Reshaping a minibinder against a DUF47 family protein

The starting design was a helical minibinder of 70 residues, set against a DUF47 family protein from Ignisphaera aggregans. Every structure and outcome here came from computation, and none was checked at the bench.

Target sequence: MSVKAKLLLSLALLRELHNKVEYYKSVVQRNIYVYKEYKEHSNNYDKAKAIEKEVISLENIYKQLNNIDVFLEYVILRLETLITANNIVLSIAIVRDIVKILKGSISRNIPILMTLIDKLDEISRVLIAETQNVAEFKNVVGSASLEAKKIIDEAKRVAGVY

Starting binder: MDKEKVELVEELSDKAEDIYDELGPDANYFLFKEAIKIINDKELLEAYLEAVSDYFEEYYDELKELIDKV

This is the structural model for those sequences.
């Protein structure tokens, strides 16, 4: 696949990941509701206490999913804009940095999404290797990496992810 | 005229089965929607849609409508 085709596929996989994150958020939210109902109708103190502990765990998972969801919304929009503007080097740098964040965040919290992240990681590594084969772009890659870092840092701030 | 766009469509069409087998039908659907923004050529997108239609049955009418707006 060409570089542009790989960038489009990366964007498509990010949209699929975003869709799955939103679905998983709704599942977790439903489970929180169900467990809160069980707690309200429990006549056993020890059982109610165990349910409350599970609710707190689920609420923490939901908060982390929401942070990832907002992060994805922001970076998808930024990446789409750059691909449409044909800014290939910055697009590659942003895909690399997105994958780094997702591997860190999702490997800790939500392993079920790892298949998509592994595919994104594979595409990212190939894109970087193809760019490194063009030596005249070495300084351009360095400048793009700094700009990508700024974009990713803003996305993390908006999402509450560091 | 736009050789780069034709090559992109041919490449994406040729990979559609592999993408379906590895990632499922949603990946081809999202990929098509992103390609519309880059290709921006109604006739070329119609050819792309027909070439990959076996890989997303339930999205065909939606994508056809999107192409008509190009």
């Amino acid at each position: 696949m060409s570089v542009k085709a790989k960038l489009l596929l990366s964007l498509a996989l990010l949209r699929e990941l975003h869709n799955k994150v939103e679905y998983y958020k709704s599942v977790v939210q439903r489970n929180i509701y169900v467990y809160k109902e069980y707690k309200e109708h429990s006549n056993n103190y020890d059982k109610a206490k165990a349910i409350e502990k599970e609710v707190i765990s689920l609420e923490n998972i939901y908060k982390q999913l929401n942070n990832i969801d907002v992060f994805l919304e922001y970076v998808i929009l930024r990446l789409e804009t750059l691909i449409t503007a044909n800014n290939i080097v910055l697009s590659i740098a942003i895909v690399r940095d997105i994958v780094k964040i997702l591997k860190g965040s999702i490997s800790r919290n939500i392993p079920i999404l790892m298949t998509l992240i592994d595919k994104l990681d594979e595409i990212s590594r190939v894109l970087i290797a193809e760019t490194q084969n063009v030596a005249e772009f070495k300084n351009v890659v360095g400048s793009a990496s700094l700009e990508a870092k700024k974009i990713i840092d803003e996305a993390k701030r908006v999402a509450g992810v560091y | 005229m736009d050789k780069e766009k034709v090559e992109l469509v041919e490449e994406l069409s040729d990979k559609a089965e592999d993408i379906y087998d590895e990632l499922g039908p949603d990946a081809n659907y999202f990929l098509f929607k992103e390609a519309i923004k880059i290709i921006n050529d109604k006739e070329l997108l119609e050819a792309y849609l027909e070439a990959v239609s076996d890989y997303f049955e339930e999205y065909y009418d939606e994508l056809k409508e999107l192409i008509d707006k190009v």

The binder's first helix lay against the beginning of the target chain, M1 to L8, and reached the target's K119 at its far end. Its second helix ran along the target's L8 to E16 and across to E80 and T84. Each mutant was built on the running best, initially this design, and compared with it. All swaps were in the binder.

The first mutant was L8→F/E11→R/L23→A/I38→F. The binder's L8 had rested on target A5 and L8, E11 had hydrogen-bonded to target M1 and S2, L23 had lain against target L13 and K119, and I38 had met target T84. Applied to the starting design, these swaps strongly disfavored predicted binding. The mutant could not be placed reliably on the target. Added bulk, a reversed charge and lost packing were all possible causes, with no way to separate them.

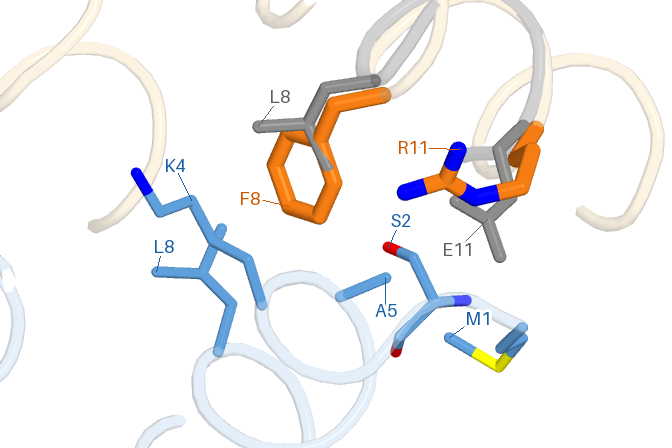
E11→R and L8→F overlaid on the earlier pose near target M1, S2, K4, A5 and L8, with old side chains in gray, new ones in orange and target residues in blue. These views use one predicted model apiece and draw its polar contacts as dashes; the text goes by what most predictions agree on, which may be fewer bonds.

Next came F30→E in the second helix, where the phenylalanine had leaned on target A12, R15 and E16. The predicted result was a large improvement, and this became the running best. The glutamate kept the contact with A12 and added a hydrogen bond to target N19. That patch is mostly polar, so it probably suited a hydrogen-bond acceptor better than an aromatic ring.

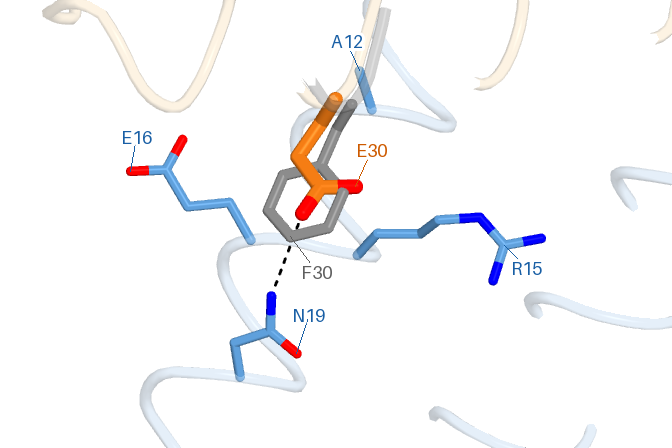
F30→E with target A12, R15, E16 and N19.

K15→I replaced a first-helix lysine that had lain against target M1. Carrying it, the binder was severely impaired in predicted binding, and no dependable pose emerged. Lysine's long, flexible chain may have reached the methionine in a way that short, branched isoleucine could not, though the lost charge could also have mattered.

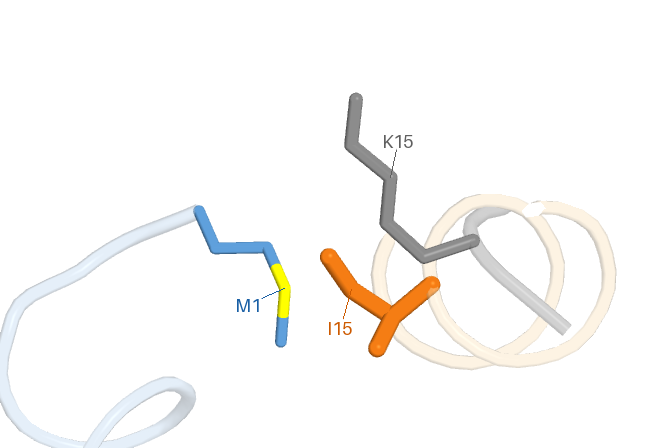
K15→I overlaid on the earlier pose beside target M1.

E11→L/L23→A/A27→G/K37→A spanned both contacting helices. The binder's E11 had hydrogen-bonded to target S2, L23 had touched target L13 and K119, A27 had grazed target A12, L13 and E16, and K37 had formed a salt bridge with target E80. With these swaps, the modelled interaction was badly undermined, and its geometry was uncertain. Leucine's side chain cannot hydrogen-bond and glycine tends to loosen helices, but no single swap could be blamed.

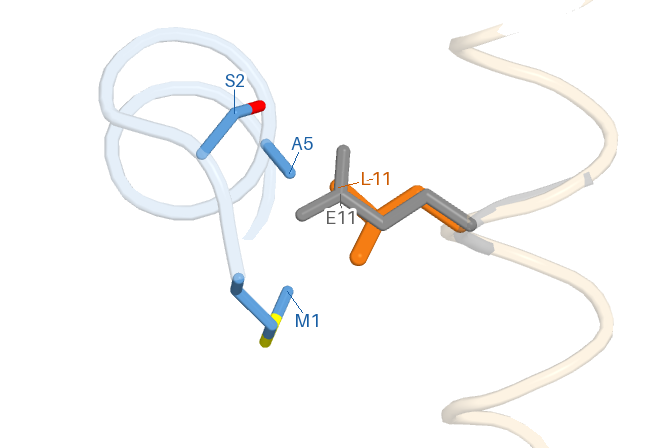
E11→L overlaid on the earlier pose near target M1, S2 and A5.

L12→A shortened a first-helix leucine that only brushed target M1 and A5. As a result, predicted affinity fell sharply, and the binder had no convincing placement. Such light contact did not explain so large a loss. The leucine may also have braced the binder's own fold.

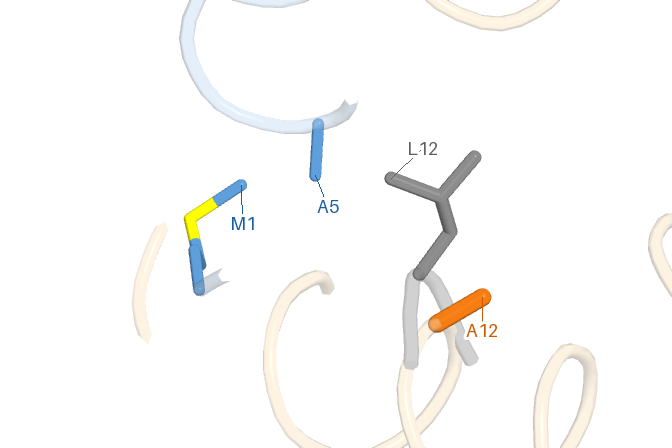
L12→A overlaid on the earlier pose near target M1 and A5.

Another mutant combined L8→I/A27→V/E34→R/K37→S. The binder's L8 had sat on target A5 and L8, and A27 had skimmed target A12, L13 and E16. Its E34 had touched target L11 and paired with R15 while lying near the like-charged E80, and its K37 had paired with E80 while lying near R15. The combination neither helped nor hurt predicted binding appreciably, and was not kept. The new R34 took over the bridge to target E80 but sat close to R15, and S37 made no lasting contact. I8 met target K4, and V27 settled against target L13 and E16. Gains and losses may have cancelled.

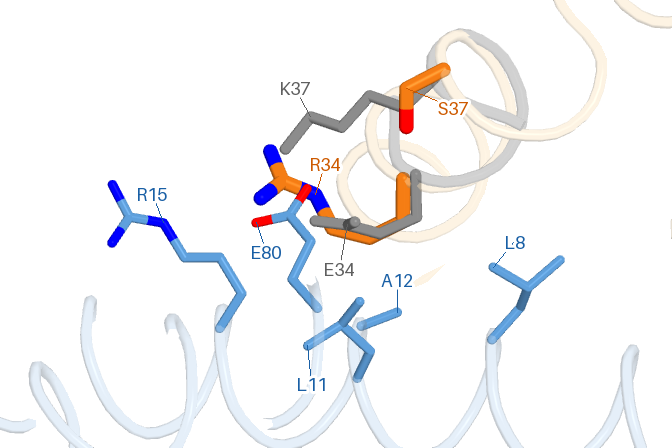
E34→R and K37→S with target L8, L11, A12, R15 and E80.

In E4→D/D26→R/E30→L/E34→A, the binder's E4 had just reached target K4, and D26 had sat near the like-charged target E16. E30 had hydrogen-bonded to target N19, and E34 had bridged to target R15. Applied to the running best, the set disfavored predicted binding. R26 gained a salt bridge with target E16, L30 also touched E16, A34 met target L8 and A12, and D4 had no stable partner. The bond to N19 was gone, as was the bridge from binder E22 to target K119. One new charge pair apparently could not offset the losses.

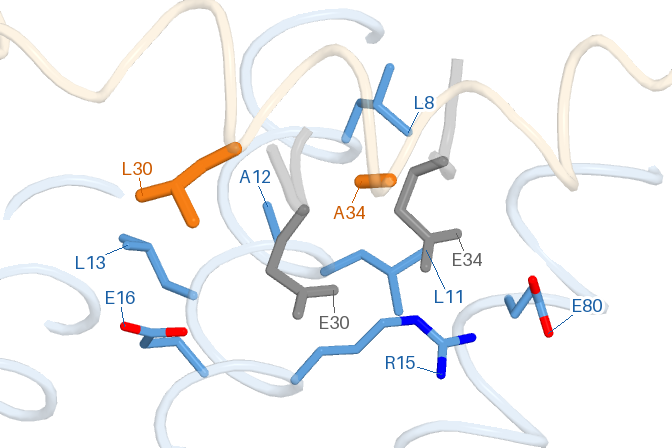
E34→A and E30→L with target L8, L11, A12, L13, R15, E16 and E80.

E34→A was then tried alone, removing the glutamate that lay on target L11, attracted by R15 but repelled by E80. The verdict was a predicted improvement, and the running best now carried F30→E/E34→A. Alanine kept the L11 contact, while binder L8 gained target K4 and binder L12 settled onto target A5. A small, helix-friendly residue probably let the surfaces fit better while avoiding the mixed charges. This also suggested that the previous mutant's setback came from its other swaps.

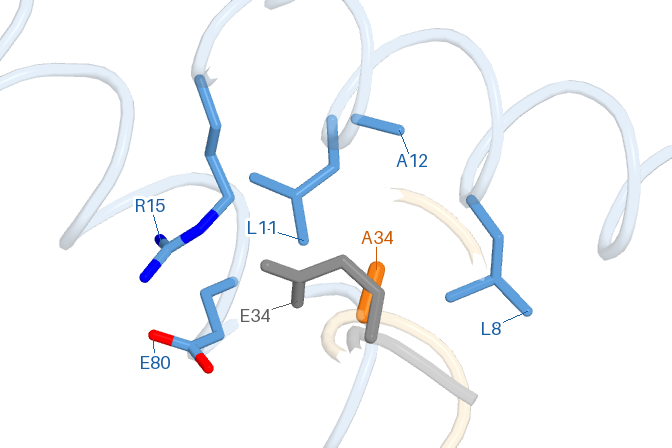
E34→A with target L8, L11, A12, R15 and E80.

A16→S changed a first-helix alanine that had no persistent contact with the target. Carrying the serine, the binder was impaired in predicted binding. Serine made no lasting contact either, so the interface offered no explanation. Its weaker preference for helices may have unsettled the binder.

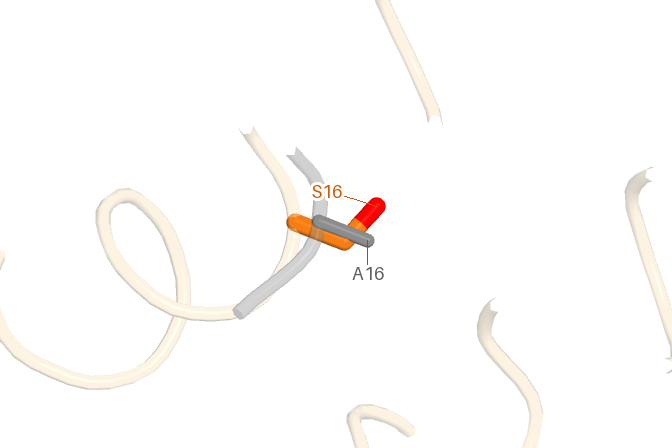
A16→S, with no target residue near enough to draw.

L8→P altered the binder leucine that now nestled against target K4, A5 and L8. Owing to this swap, the predicted interaction was heavily undermined, leaving no trustworthy pose. Proline lacks the backbone hydrogen that a helix uses for bonding, so it probably distorted the first helix as well as removing leucine's packing.

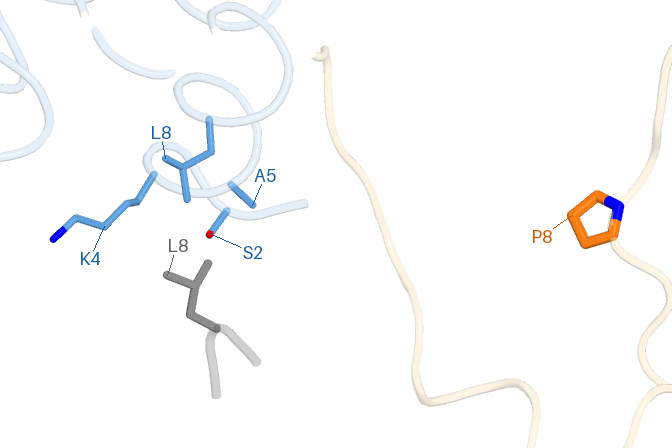
L8→P overlaid on the earlier pose near target S2, K4, A5 and L8.

E30→P removed a glutamate that, in the running best, touched target A12, formed a salt bridge with R15 and hydrogen-bonded to N19. As a result, computed affinity decreased. Proline lay against target A12 and E16 but made neither polar link, and binder E22 lost its bridge to target K119. As with phenylalanine here, nonpolar contact seemed a poor substitute for glutamate's bonds, and proline may also have strained the helix.

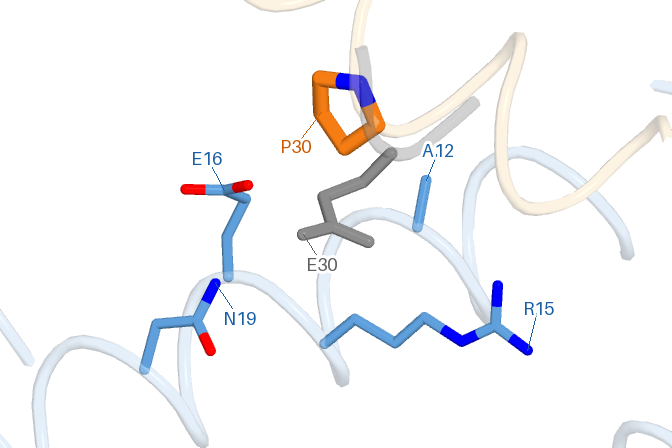
E30→P with target A12, R15, E16 and N19.

The next mutant was E11→R/E30→V/A35→I/I38→V. The binder's E11 had bonded to target S2, and E30 to target R15 and N19. A35 had been at the edge of target L8, and I38 had rested on target L8, I83 and T84. When evaluated, the combination hurt predicted binding badly and gave no reliable pose. Losing both bonding glutamates was a plausible cause, though the swaps were not separated.

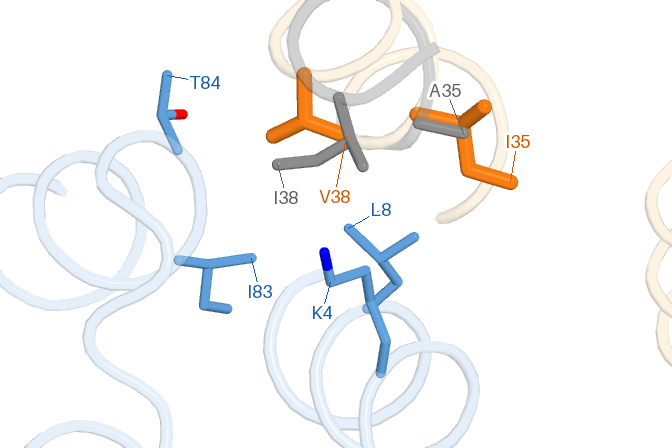
I38→V and A35→I overlaid on the earlier pose near target K4, L8, I83 and T84.

E11→Q took the charge off the binder glutamate that lay against target M1 and S2 and hydrogen-bonded to S2's side chain and backbone. Applied to the running best, it disfavored predicted binding. Glutamine kept the hydrogen bonds but lost the close packing. The negative charge may have strengthened those bonds or complemented the target's nearby amino terminus, which would also fit the poor showing of mutants with arginine or leucine here.

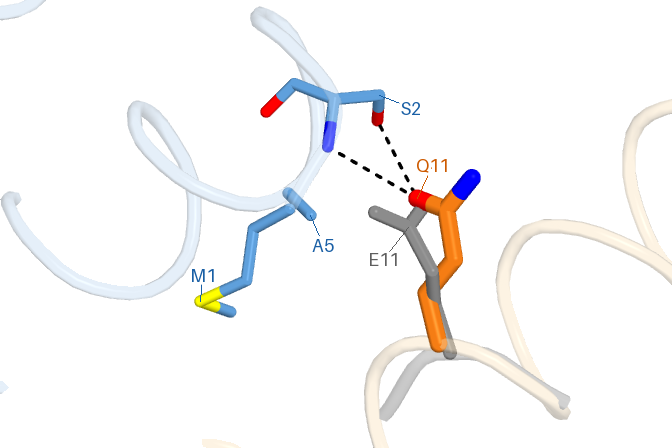
E11→Q with target M1, S2 and A5.

L8→V put a shorter side chain where the binder's leucine had met target K4, A5 and L8. In sum, it was a predicted setback. Valine touched only K4, and binder L23 lost contact with target L13. Valine probably lacked the reach to fill the site. Isoleucine had also met only K4 in a neutral mutant, but its companion swaps could have hidden a cost.

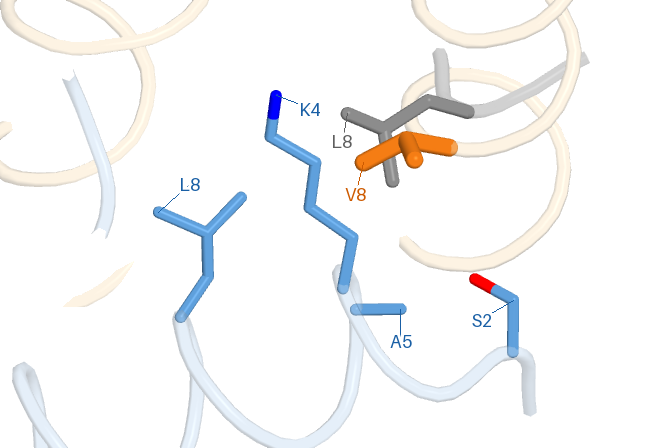
L8→V with target S2, K4, A5 and L8.

K37→P/I38→V/E43→K/F56→I involved the second and third helices. The binder's K37 had bridged to target E80, and I38 had touched target L8, I83 and T84, while E43 and F56 had no regular target partner. Carrying these swaps, the binder was improved in predicted binding, and it became the running best. P37 only skirted target E80 and T84, V38 kept just I83, and K43 and I56 stayed off the interface. The thinner contacts did not explain the gain. It may have come from the binder's own fold or charge, and no one swap could be credited.

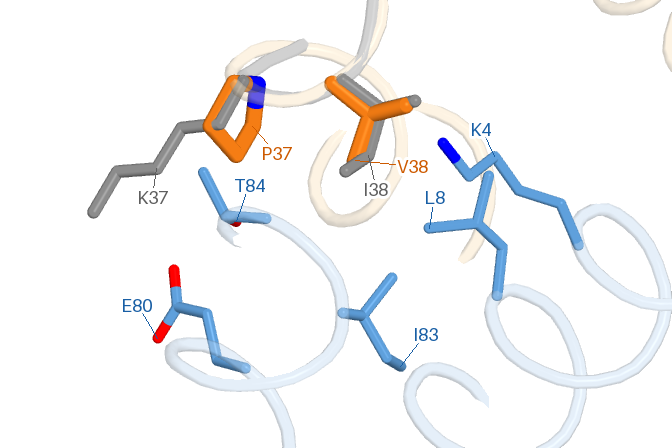
I38→V and K37→P with target K4, L8, E80, I83 and T84.

L8→W placed a large ring where the binder's leucine had fitted against target K4, A5 and L8. Due to this swap, the modelled interaction was greatly undermined. The binder shifted, tryptophan touched only K4, and binder L12 came away from target A5. The ring was probably too bulky for the site.

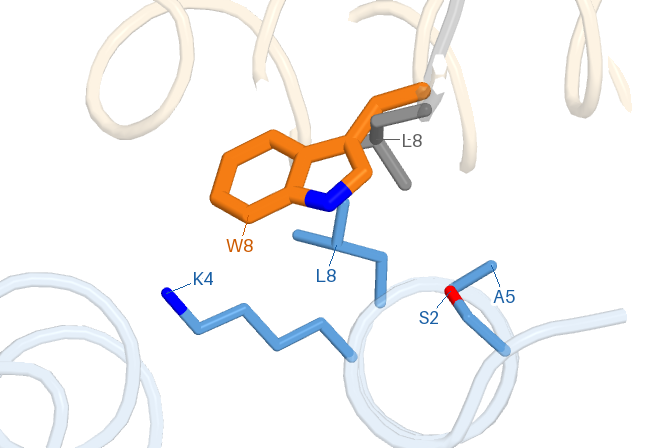
L8→W with target S2, K4, A5 and L8.

The best design overall carried F30→E/E34→A/K37→P/I38→V/E43→K/F56→I. It was predicted to bind far better than the start, with a confidently modelled interface.

Final binder: MDKEKVELVEELSDKAEDIYDELGPDANYELFKAAIPVINDKKLLEAYLEAVSDYIEEYYDELKELIDKV

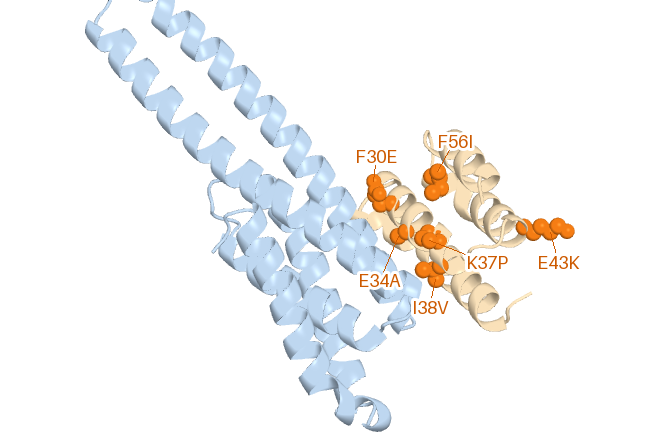
The final complex, with the target in pale blue, the binder in pale orange and side chains that differ from the start as orange spheres.

Against this target, the predictions favored a closely fitted first helix. That meant leucine at binder position 8 against target K4, A5 and L8, glutamate at 11 bonding to target S2, leucine at 12 over target A5, and lysine at 15 along target M1. On the second helix, they favored glutamate at 30, within reach of target R15 and N19, and a small alanine at 34 against target L11. Binder L31 on target L8, L9 and A12, V38 on target I83, and the bridge from binder E22 to target K119 completed the interface, though none was tested alone.

The predictions argued against shrinking, enlarging or kinking binder position 8, neutralizing 11, shortening 12 or 15, putting serine at 16, or making 30 nonpolar. Salt bridges were not automatically worth keeping, since the best design gave up those at 34 and 37. Where the target's R15 and E80 put opposite charges close together, the computed results favored a small, uncharged side chain.